Nanobody binding to a gamma-glutamylcyclotransferase AIG2-like domain-containing protein

The nanobody covers a mixed surface of helices, strands and loops on its target, a gamma-glutamylcyclotransferase AIG2-like domain-containing protein from Pseudomonadota. Tyrosines lie here among aliphatic and polar side chains.

Target sequence: MSSTPPTFSEHLFSYGTLQLEPVQLATFGRKLDGREDAMPGYAMTMLKIDDPEVVATSGKTHHPVVAYTGQSGDRVTGTVFAITPEELQHADDYEVDSYRRDRVVLESGVAAWVYVDATSPRPA

Starting nanobody: QLQLVESGGGLVQAGGSLRLSCTASGSANIMGWFRQGPGKEREFVAYINSGVGSTVYADSVKGRFTISRDNAKNTLYLQMNSLKSEDTAVYYCAAIGLFRPDGIVWGKGTRVTVSS

The predicted pose of the binder on its target:
Amino acid sequence: MSSTPPTFSEHLFSYGTLQLEPVQLATFGRKLDGREDAMPGYAMTMLKIDDPEVVATSGKTHHPVVAYTGQSGDRVTGTVFAITPEELQHADDYEVDSYRRDRVVLESGVAAWVYVDATSPRPA
Amino acid sequence: QLQLVESGGGLVQAGGSLRLSCTASGSANIMGWFRQGPGKEREFVAYINSGVGSTVYADSVKGRFTISRDNAKNTLYLQMNSLKSEDTAVYYCAAIGLFRPDGIVWGKGTRVTVSS
Repeated sequence: MSSTPPTFSEHLFSYGTLQLEPVQLATFGRKLDGREDAMPGYAMTMLKIDDPEVVATSGKTHHPVVAYTGQSGDRVTGTVFAITPEELQHADDYEVDSYRRDRVVLESGVAAWVYVDATSPRPA
Repeated sequence: QLQLVESGGGLVQAGGSLRLSCTASGSANIMGWFRQGPGKEREFVAYINSGVGSTVYADSVKGRFTISRDNAKNTLYLQMNSLKSEDTAVYYCAAIGLFRPDGIVWGKGTRVTVSS
């Protein structure tokens, strides 16, 4: 194993629970180095849950979804983390069925990866 | 929606032990326990990552509490040893969706009371 320091060459933007330190520790084994940022052209909206069994079991009638809108005034705030390529691959293995990884240029100018609901429209 | 059902809470004397269980209706990669004591905010207790089995504990419970998971039964456990009055709380099972905005699914809680 190399003694060289890790290379934090990837950026991962989170608007979700990865922003919580215990989640970072459980996922990556370390506290992540993060900074506040935002992704333009995305919005968080509340979608109605149509399935009565899901409503009954969850106690919720709506859930938040982040999706690409393309509207210049829309933005979603969150945290961008510097991570290794190996850590990014680990994140890919976590929730692949319902989410996909997209590329985004954040308001800071940083190019980052973000996981969004697989049904989100793809940016043009 | 994933459902979480806790059990195993009760009254126990200081120095005693108790095991909490949480049965999940489906899979979650990271599961854990939180607790809320009287007049306190809800606090982290422990997480387990289902993929590699790695665990994280709050400093206040390290060496006394053990989190584990039976993947075949979709059941999460918290073994609590050397209990103290400070451990009195409602204990909540939680499942973590890493990327979702509403990423924590909570159980209803199970009450643990530690008497002196």

Numbering is sequential along each chain and follows no antibody scheme. All structures and binding effects are computed predictions, not measurements. Each step is made on the running best and compared with it, and only improvements are carried forward.

1. Problem: Binder Gly51 has no steady contact with the target. What does Gly51→Leu do? Solution: Predicted binding is about the same, so the starting design remains the running best. Leucine rests against target Tyr94, but binder Gln1 and Gln3 lose contacts with target Ser58 and Thr57, perhaps offsetting the gain.

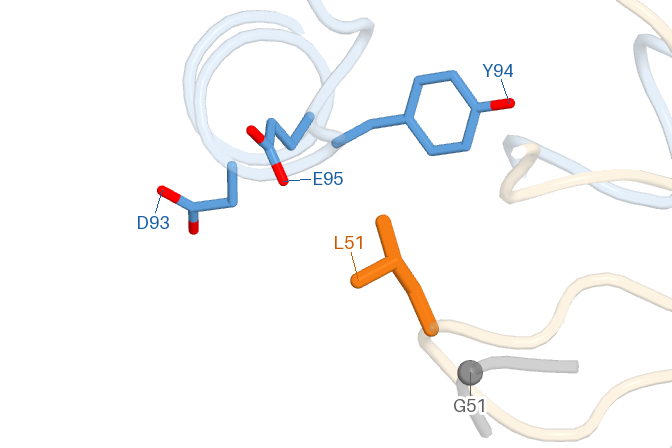
Gly51→Leu is shown with the old residue in gray, the new in orange, and target Asp93, Tyr94 and Glu95 in blue. Here and below, any dashes link polar atoms that lie close in one sampled model; the discussion ignores those that don't recur across predictions.

2. Problem: Binder Leu98 lies against target Leu18, Thr27 and Tyr94, while its backbone hydrogen-bonds to Thr17, Leu18 and Glu95. Binder Phe99 meets target Ala91, Tyr94, Glu95, Tyr99 and Tyr115. What follows from Leu98→Ser with Phe99→Met? Solution: The pair is predicted to weaken binding. No reliable bound arrangement emerges. Lost hydrophobic packing is a plausible cause, though neither replacement can be singled out.

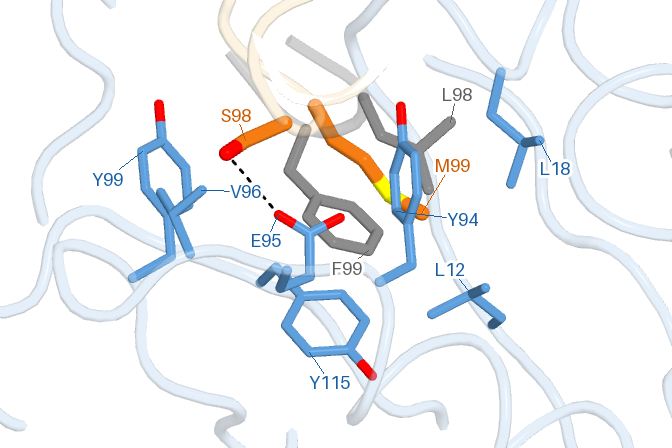
Leu98→Ser and Phe99→Met appear with target Leu18, Tyr94, Tyr99 and Tyr115.

3. Problem: The backbone of binder Gly97 hydrogen-bonds to target Thr17. How does Gly97→Asn fare? Solution: It is predicted to strengthen binding, and Asn97 enters the running best. The same hydrogen bond persists, so contacts do not explain the gain. Replacing flexible glycine may steady the binding loop.

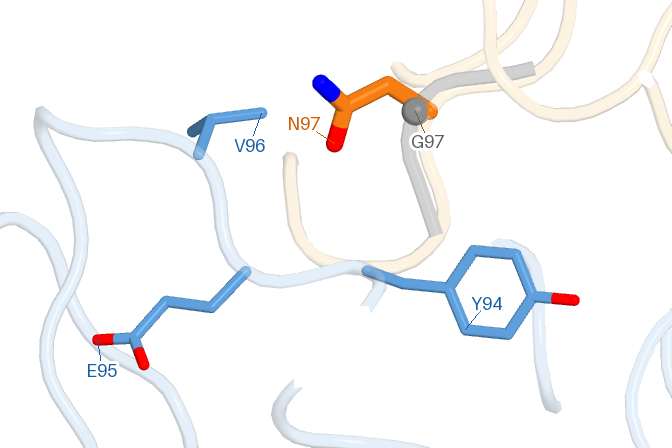
Gly97→Asn is shown beside target Tyr94, Glu95 and Val96.

4. Problem: Binder Ile96 touches Val23 on a target helix. What is the effect of Ile96→Tyr? Solution: Binding is predicted to weaken. Tyrosine still reaches Val23, but its broad, polar-tipped ring may fit this aliphatic spot less well than compact isoleucine.

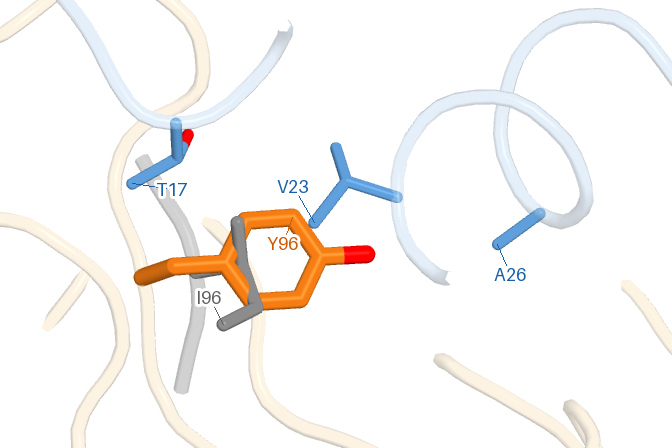
Ile96→Tyr appears with target Thr17, Val23 and Ala26.

5. Problem: Binder Val56 sits against Leu25 and Ala26 of that target helix. Does Val56→Tyr change binding? Solution: The prediction hardly moves, and valine stays. Tyrosine keeps Leu25 but loses Ala26, so the added bulk seems to buy nothing.

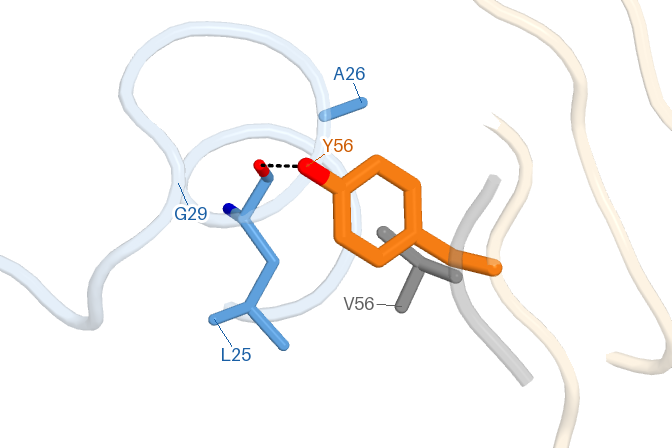
Val56→Tyr is drawn with target Leu25, Ala26 and Gly29.

6. Problem: Binder Ile96 still rests on target Val23. What about Ile96→Met? Solution: This replacement is predicted to weaken binding, although methionine touches both target Val23 and Thr17. Together with step 4, this suggests a preference for isoleucine's branched, less flexible shape.

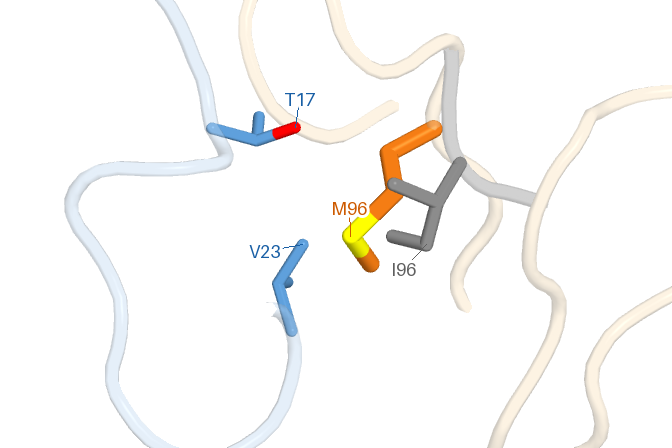
Ile96→Met is shown near target Thr17 and Val23.

7. Problem: Binder Gly103 only grazes target Thr17. What does Gly103→Tyr do? Solution: It is predicted to weaken binding. Tyrosine also just grazes Thr17, while binder Ile96 and Pro101 gain contacts with target Thr17 and Val66. These contacts do not explain the loss; the loop may need glycine's backbone freedom here.

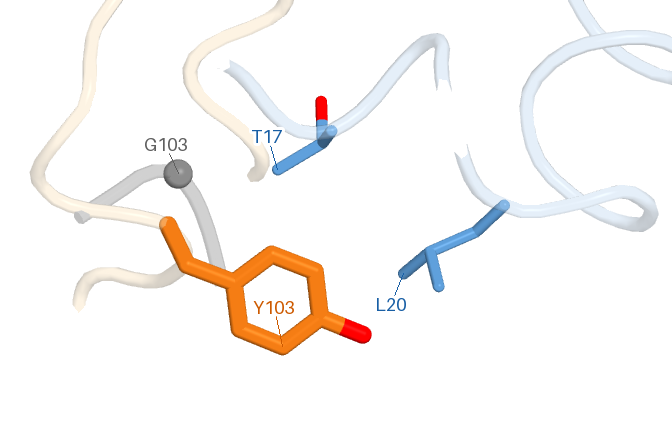
Gly103→Tyr appears beside target Thr17 and Leu20.

8. Problem: Binder Phe99 nestles among target Tyr94, Glu95, Tyr99 and Tyr115, and binder Arg100 leans on target Tyr99. How do Phe99→Asn and Arg100→His fare? Solution: Together they are predicted to weaken binding. Asparagine hydrogen-bonds to target Glu95 and, through its backbone, Tyr15, but loses Tyr94. Histidine meets target His63 instead of Tyr99. The new polar bonds probably fail to repay the lost packing.

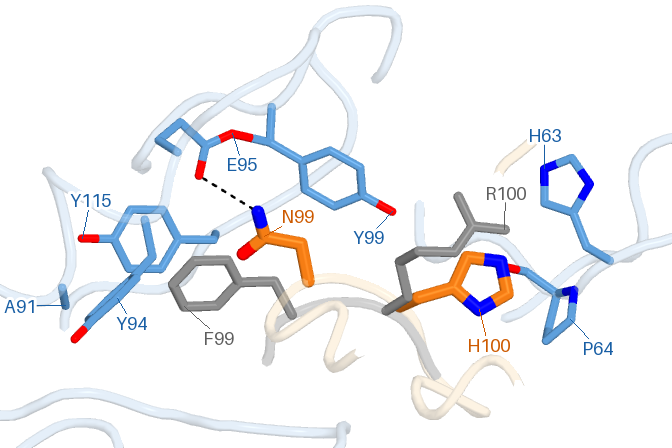
Phe99→Asn and Arg100→His are drawn with target His63, Tyr94, Glu95, Tyr99 and Tyr115.

9. Problem: Binder Leu98 contacts target Thr27 and Tyr94, and binder Asp102 contacts Pro64 on a target strand. What follows from Leu98→Tyr with Asp102→Ile? Solution: Binding is predicted to weaken greatly, and the nanobody cannot be placed with confidence. Crowding at position 98 or loss of the charge at 102 could contribute, but this step cannot separate them.

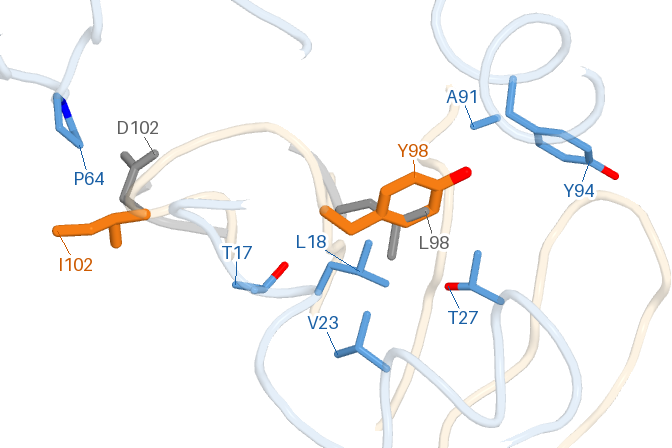
Leu98→Tyr and Asp102→Ile appear with target Leu18, Thr27, Pro64 and Tyr94.

10. Problem: Binder Ile104 brushes target Thr17 and Leu20. What is the effect of Ile104→Pro? Solution: Predicted binding is essentially unchanged, and isoleucine stays. Proline makes no lasting target contact, suggesting that this position contributes little.

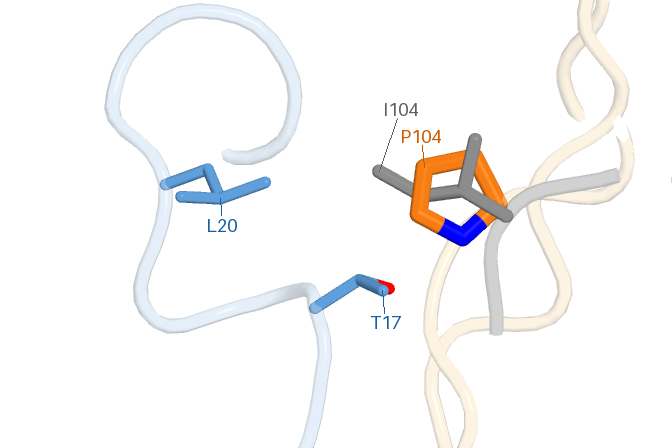
Ile104→Pro is shown with target Thr17 and Leu20.

11. Problem: Binder Arg100 and Asp102 touch target Tyr99 and Pro64, respectively. What do Arg100→Thr and Asp102→Tyr do? Solution: They are predicted to weaken binding. Both contacts survive, and the new tyrosine touches and hydrogen-bonds to target His63. However, binder Asn97 loses its backbone bond to target Thr17, so a shift in the loop may outweigh the gains.

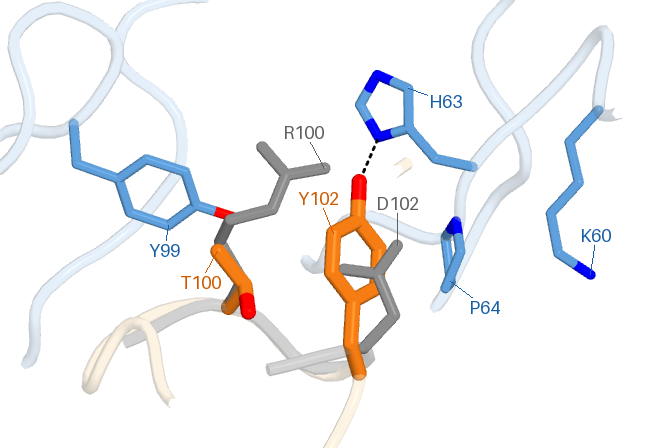
Arg100→Thr and Asp102→Tyr appear with target Lys60, His63, Pro64 and Tyr99.

12. Problem: Binder Ser50 makes no consistent target contact. Does Ser50→Leu matter? Solution: Modelled binding stays about level, so serine remains. Leucine does not engage the target either, which probably explains the indifference.

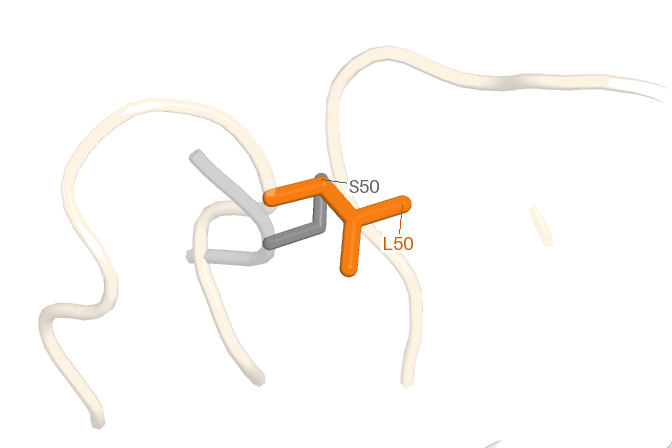
Ser50→Leu is shown with no target residue near enough to draw.

13. Problem: Binder Gly51 lacks a steady partner, while binder Phe99 touches target Tyr94, Glu95, Tyr99 and Tyr115. How does Gly51→Leu with Phe99→Tyr fare? Solution: The pair is predicted to strengthen binding, and both join the running best. Leucine meets target Asp93 and Tyr94. Tyrosine keeps the ring's contacts and adds a hydrogen bond to the backbone of target Ala91. Since Gly51→Leu alone changed little, the hydroxyl is the likelier contributor, although step 1 used an earlier design.

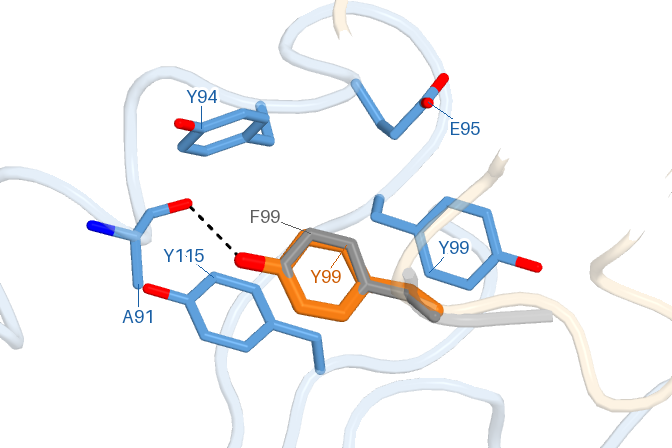
Phe99→Tyr is drawn among target Ala91, Tyr94, Glu95, Tyr99 and Tyr115.

14. Problem: Binder Leu98 sits against target Thr27 and Tyr94. What does Leu98→Tyr do alone? Solution: It is predicted to weaken binding sharply. Tyrosine adds contacts with target Thr17, Leu18 and Ala91, but binder Asn97 loses hydrogen bonds to target Thr17 and Glu95, and binder Val56 leaves target Ala26. The larger ring may displace its neighbors, which could also account for much of step 9.

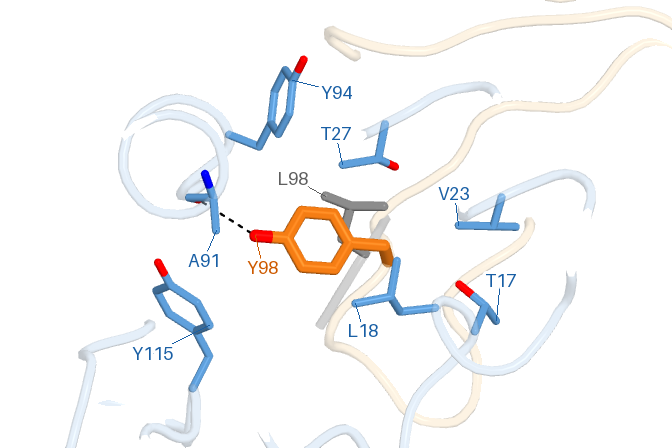
Leu98→Tyr appears with target Thr17, Leu18, Thr27, Ala91 and Tyr94.

15. Problem: Binder Asn97 touches and hydrogen-bonds to target Glu95, and its backbone bonds to target Thr17. What follows from Asn97→Phe? Solution: Binding is predicted to strengthen, and Phe97 is carried forward. It gives up the hydrogen bond to Glu95 but keeps the other contacts, while the backbone of binder Leu98 gains bonds to target Thr17 and Glu95. The ring may help seat the loop.

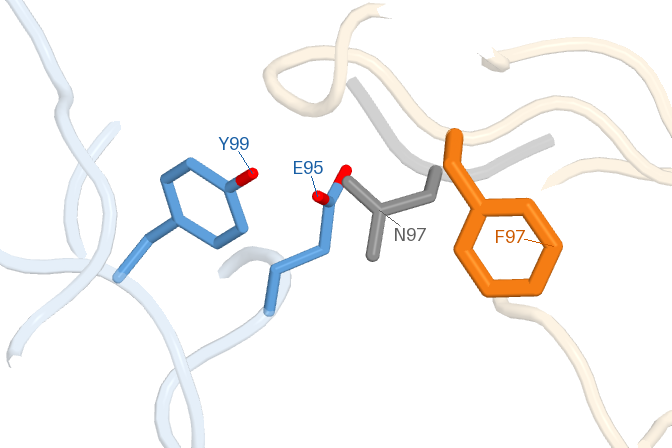
Asn97→Phe is shown beside target Glu95 and Tyr99.

16. Problem: Binder Asn49 hydrogen-bonds to target Tyr94 and the Ala26 backbone, and binder Leu51 rests on target Asp93 and Tyr94. What do Asn49→Ile and Leu51→Ile do? Solution: They are predicted to weaken binding greatly. Ile49 touches Tyr94 without either bond, Ile51 scarcely reaches Asp93, and binder Phe44 and Tyr47 lose contact with target Pro22. Losing asparagine's polar bridge plausibly shifts the nanobody, though either replacement could contribute.

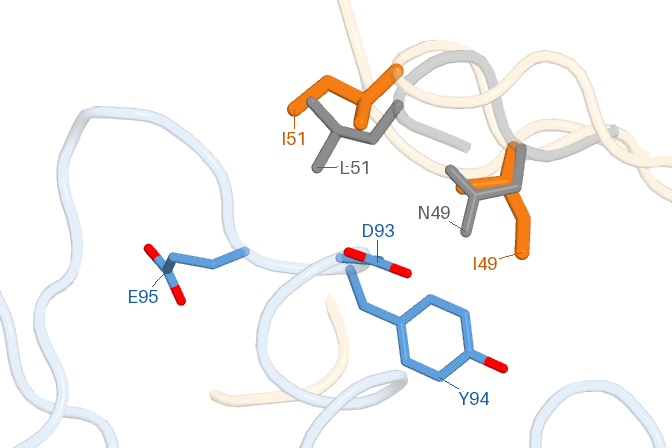
Asn49→Ile and Leu51→Ile appear with target Asp93, Tyr94 and Glu95, the old binder overlaid on the new pose.

17. Problem: Binder Tyr99 lies among the target's tyrosines and hydrogen-bonds to target Tyr15, Ala91 and Glu95, while binder Arg100 touches target Tyr99. How do Tyr99→Phe and Arg100→Ser fare? Solution: This combination is predicted to weaken binding. Phenylalanine keeps the packing without those bonds, and serine leaves target Tyr99 while its backbone bonds to target Thr17. The result fits a useful hydroxyl at position 99, but losing arginine may also matter.

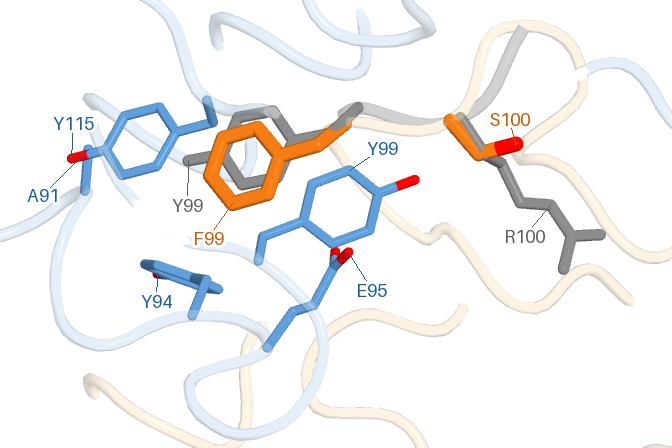
Tyr99→Phe and Arg100→Ser are drawn with target Ala91, Tyr94, Glu95, Tyr99 and Tyr115.

18. Problem: Binder Phe97 touches target Glu95 and bonds through its backbone to target Thr17, and binder Arg100 rests on target Tyr99. What is the effect of Phe97→Tyr with Arg100→Tyr? Solution: Binding is predicted to weaken. Tyr97 keeps Thr17 but loses Glu95, while Tyr100 retains target Tyr99 and adds backbone bonding to Thr17. Binder Ser54 and Tyr99 lose bonds to target Ala26 and Tyr15, suggesting a less favorable fit that cannot be assigned to one replacement.

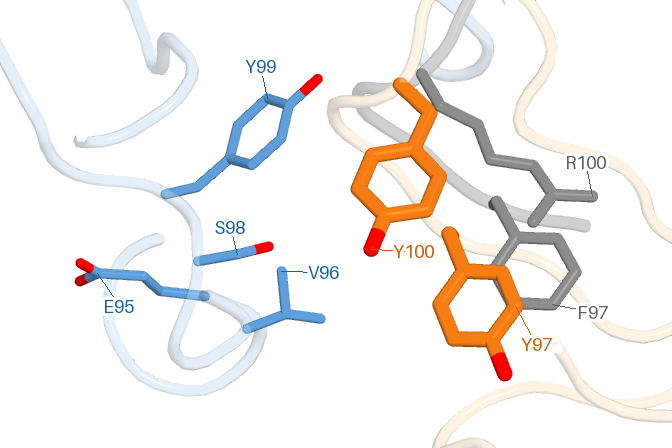
Phe97→Tyr and Arg100→Tyr appear with target Glu95, Val96, Ser98 and Tyr99.

The best design overall comes from step 15 and carries Gly51→Leu, Gly97→Phe and Phe99→Tyr. It is predicted to bind far more strongly than the start, and its interface is modelled with confidence.

Final nanobody: QLQLVESGGGLVQAGGSLRLSCTASGSANIMGWFRQGPGKEREFVAYINSLVGSTVYADSVKGRFTISRDNAKNTLYLQMNSLKSEDTAVYYCAAIFLYRPDGIVWGKGTRVTVSS

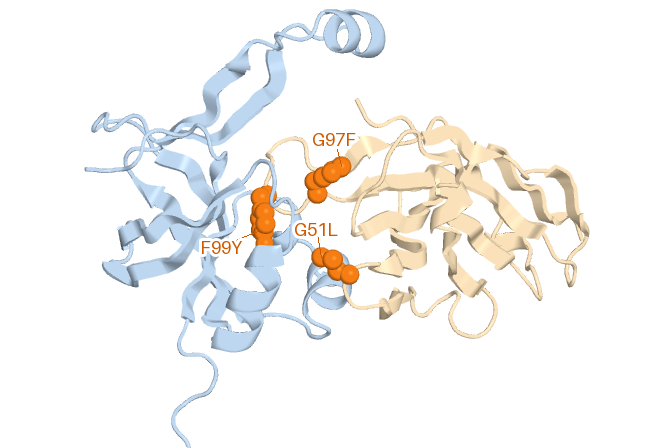
The final complex shows the target in pale blue and the binder in pale orange, with side chains that differ from the start as orange spheres.

The predictions favor an interface carried by binder positions 96 to 102, whose backbone bonds to target Tyr15, Thr17 and Glu95. They prefer branched isoleucine at 96 against target Val23, phenylalanine at 97 against target Glu95, and leucine at 98 against target Tyr94. At 99 they favor tyrosine, with its ring among the target's tyrosines and its hydroxyl reaching the Ala91 backbone. Binder Pro101 covers the target's strands but is never varied. Binder Arg100 and Asp102 seem worth keeping, although both are replaced only in paired changes.

Outside that loop, the favored design has polar Asn49 bridging target Ala26 and Tyr94, Leu51 beside it, and Phe44, Tyr47 and Val56 covering the target helix around Val23. The replacements at binder positions 50, 56 and 104 make little predicted difference. The predictions disfavor tyrosine at 98 and the isoleucine pair at 49 and 51 most strongly, followed by changes such as tyrosine or methionine at 96 and tyrosine in place of Gly103. Extra contacts alone are a poor guide here, since several variants gain them and are still predicted to bind more weakly.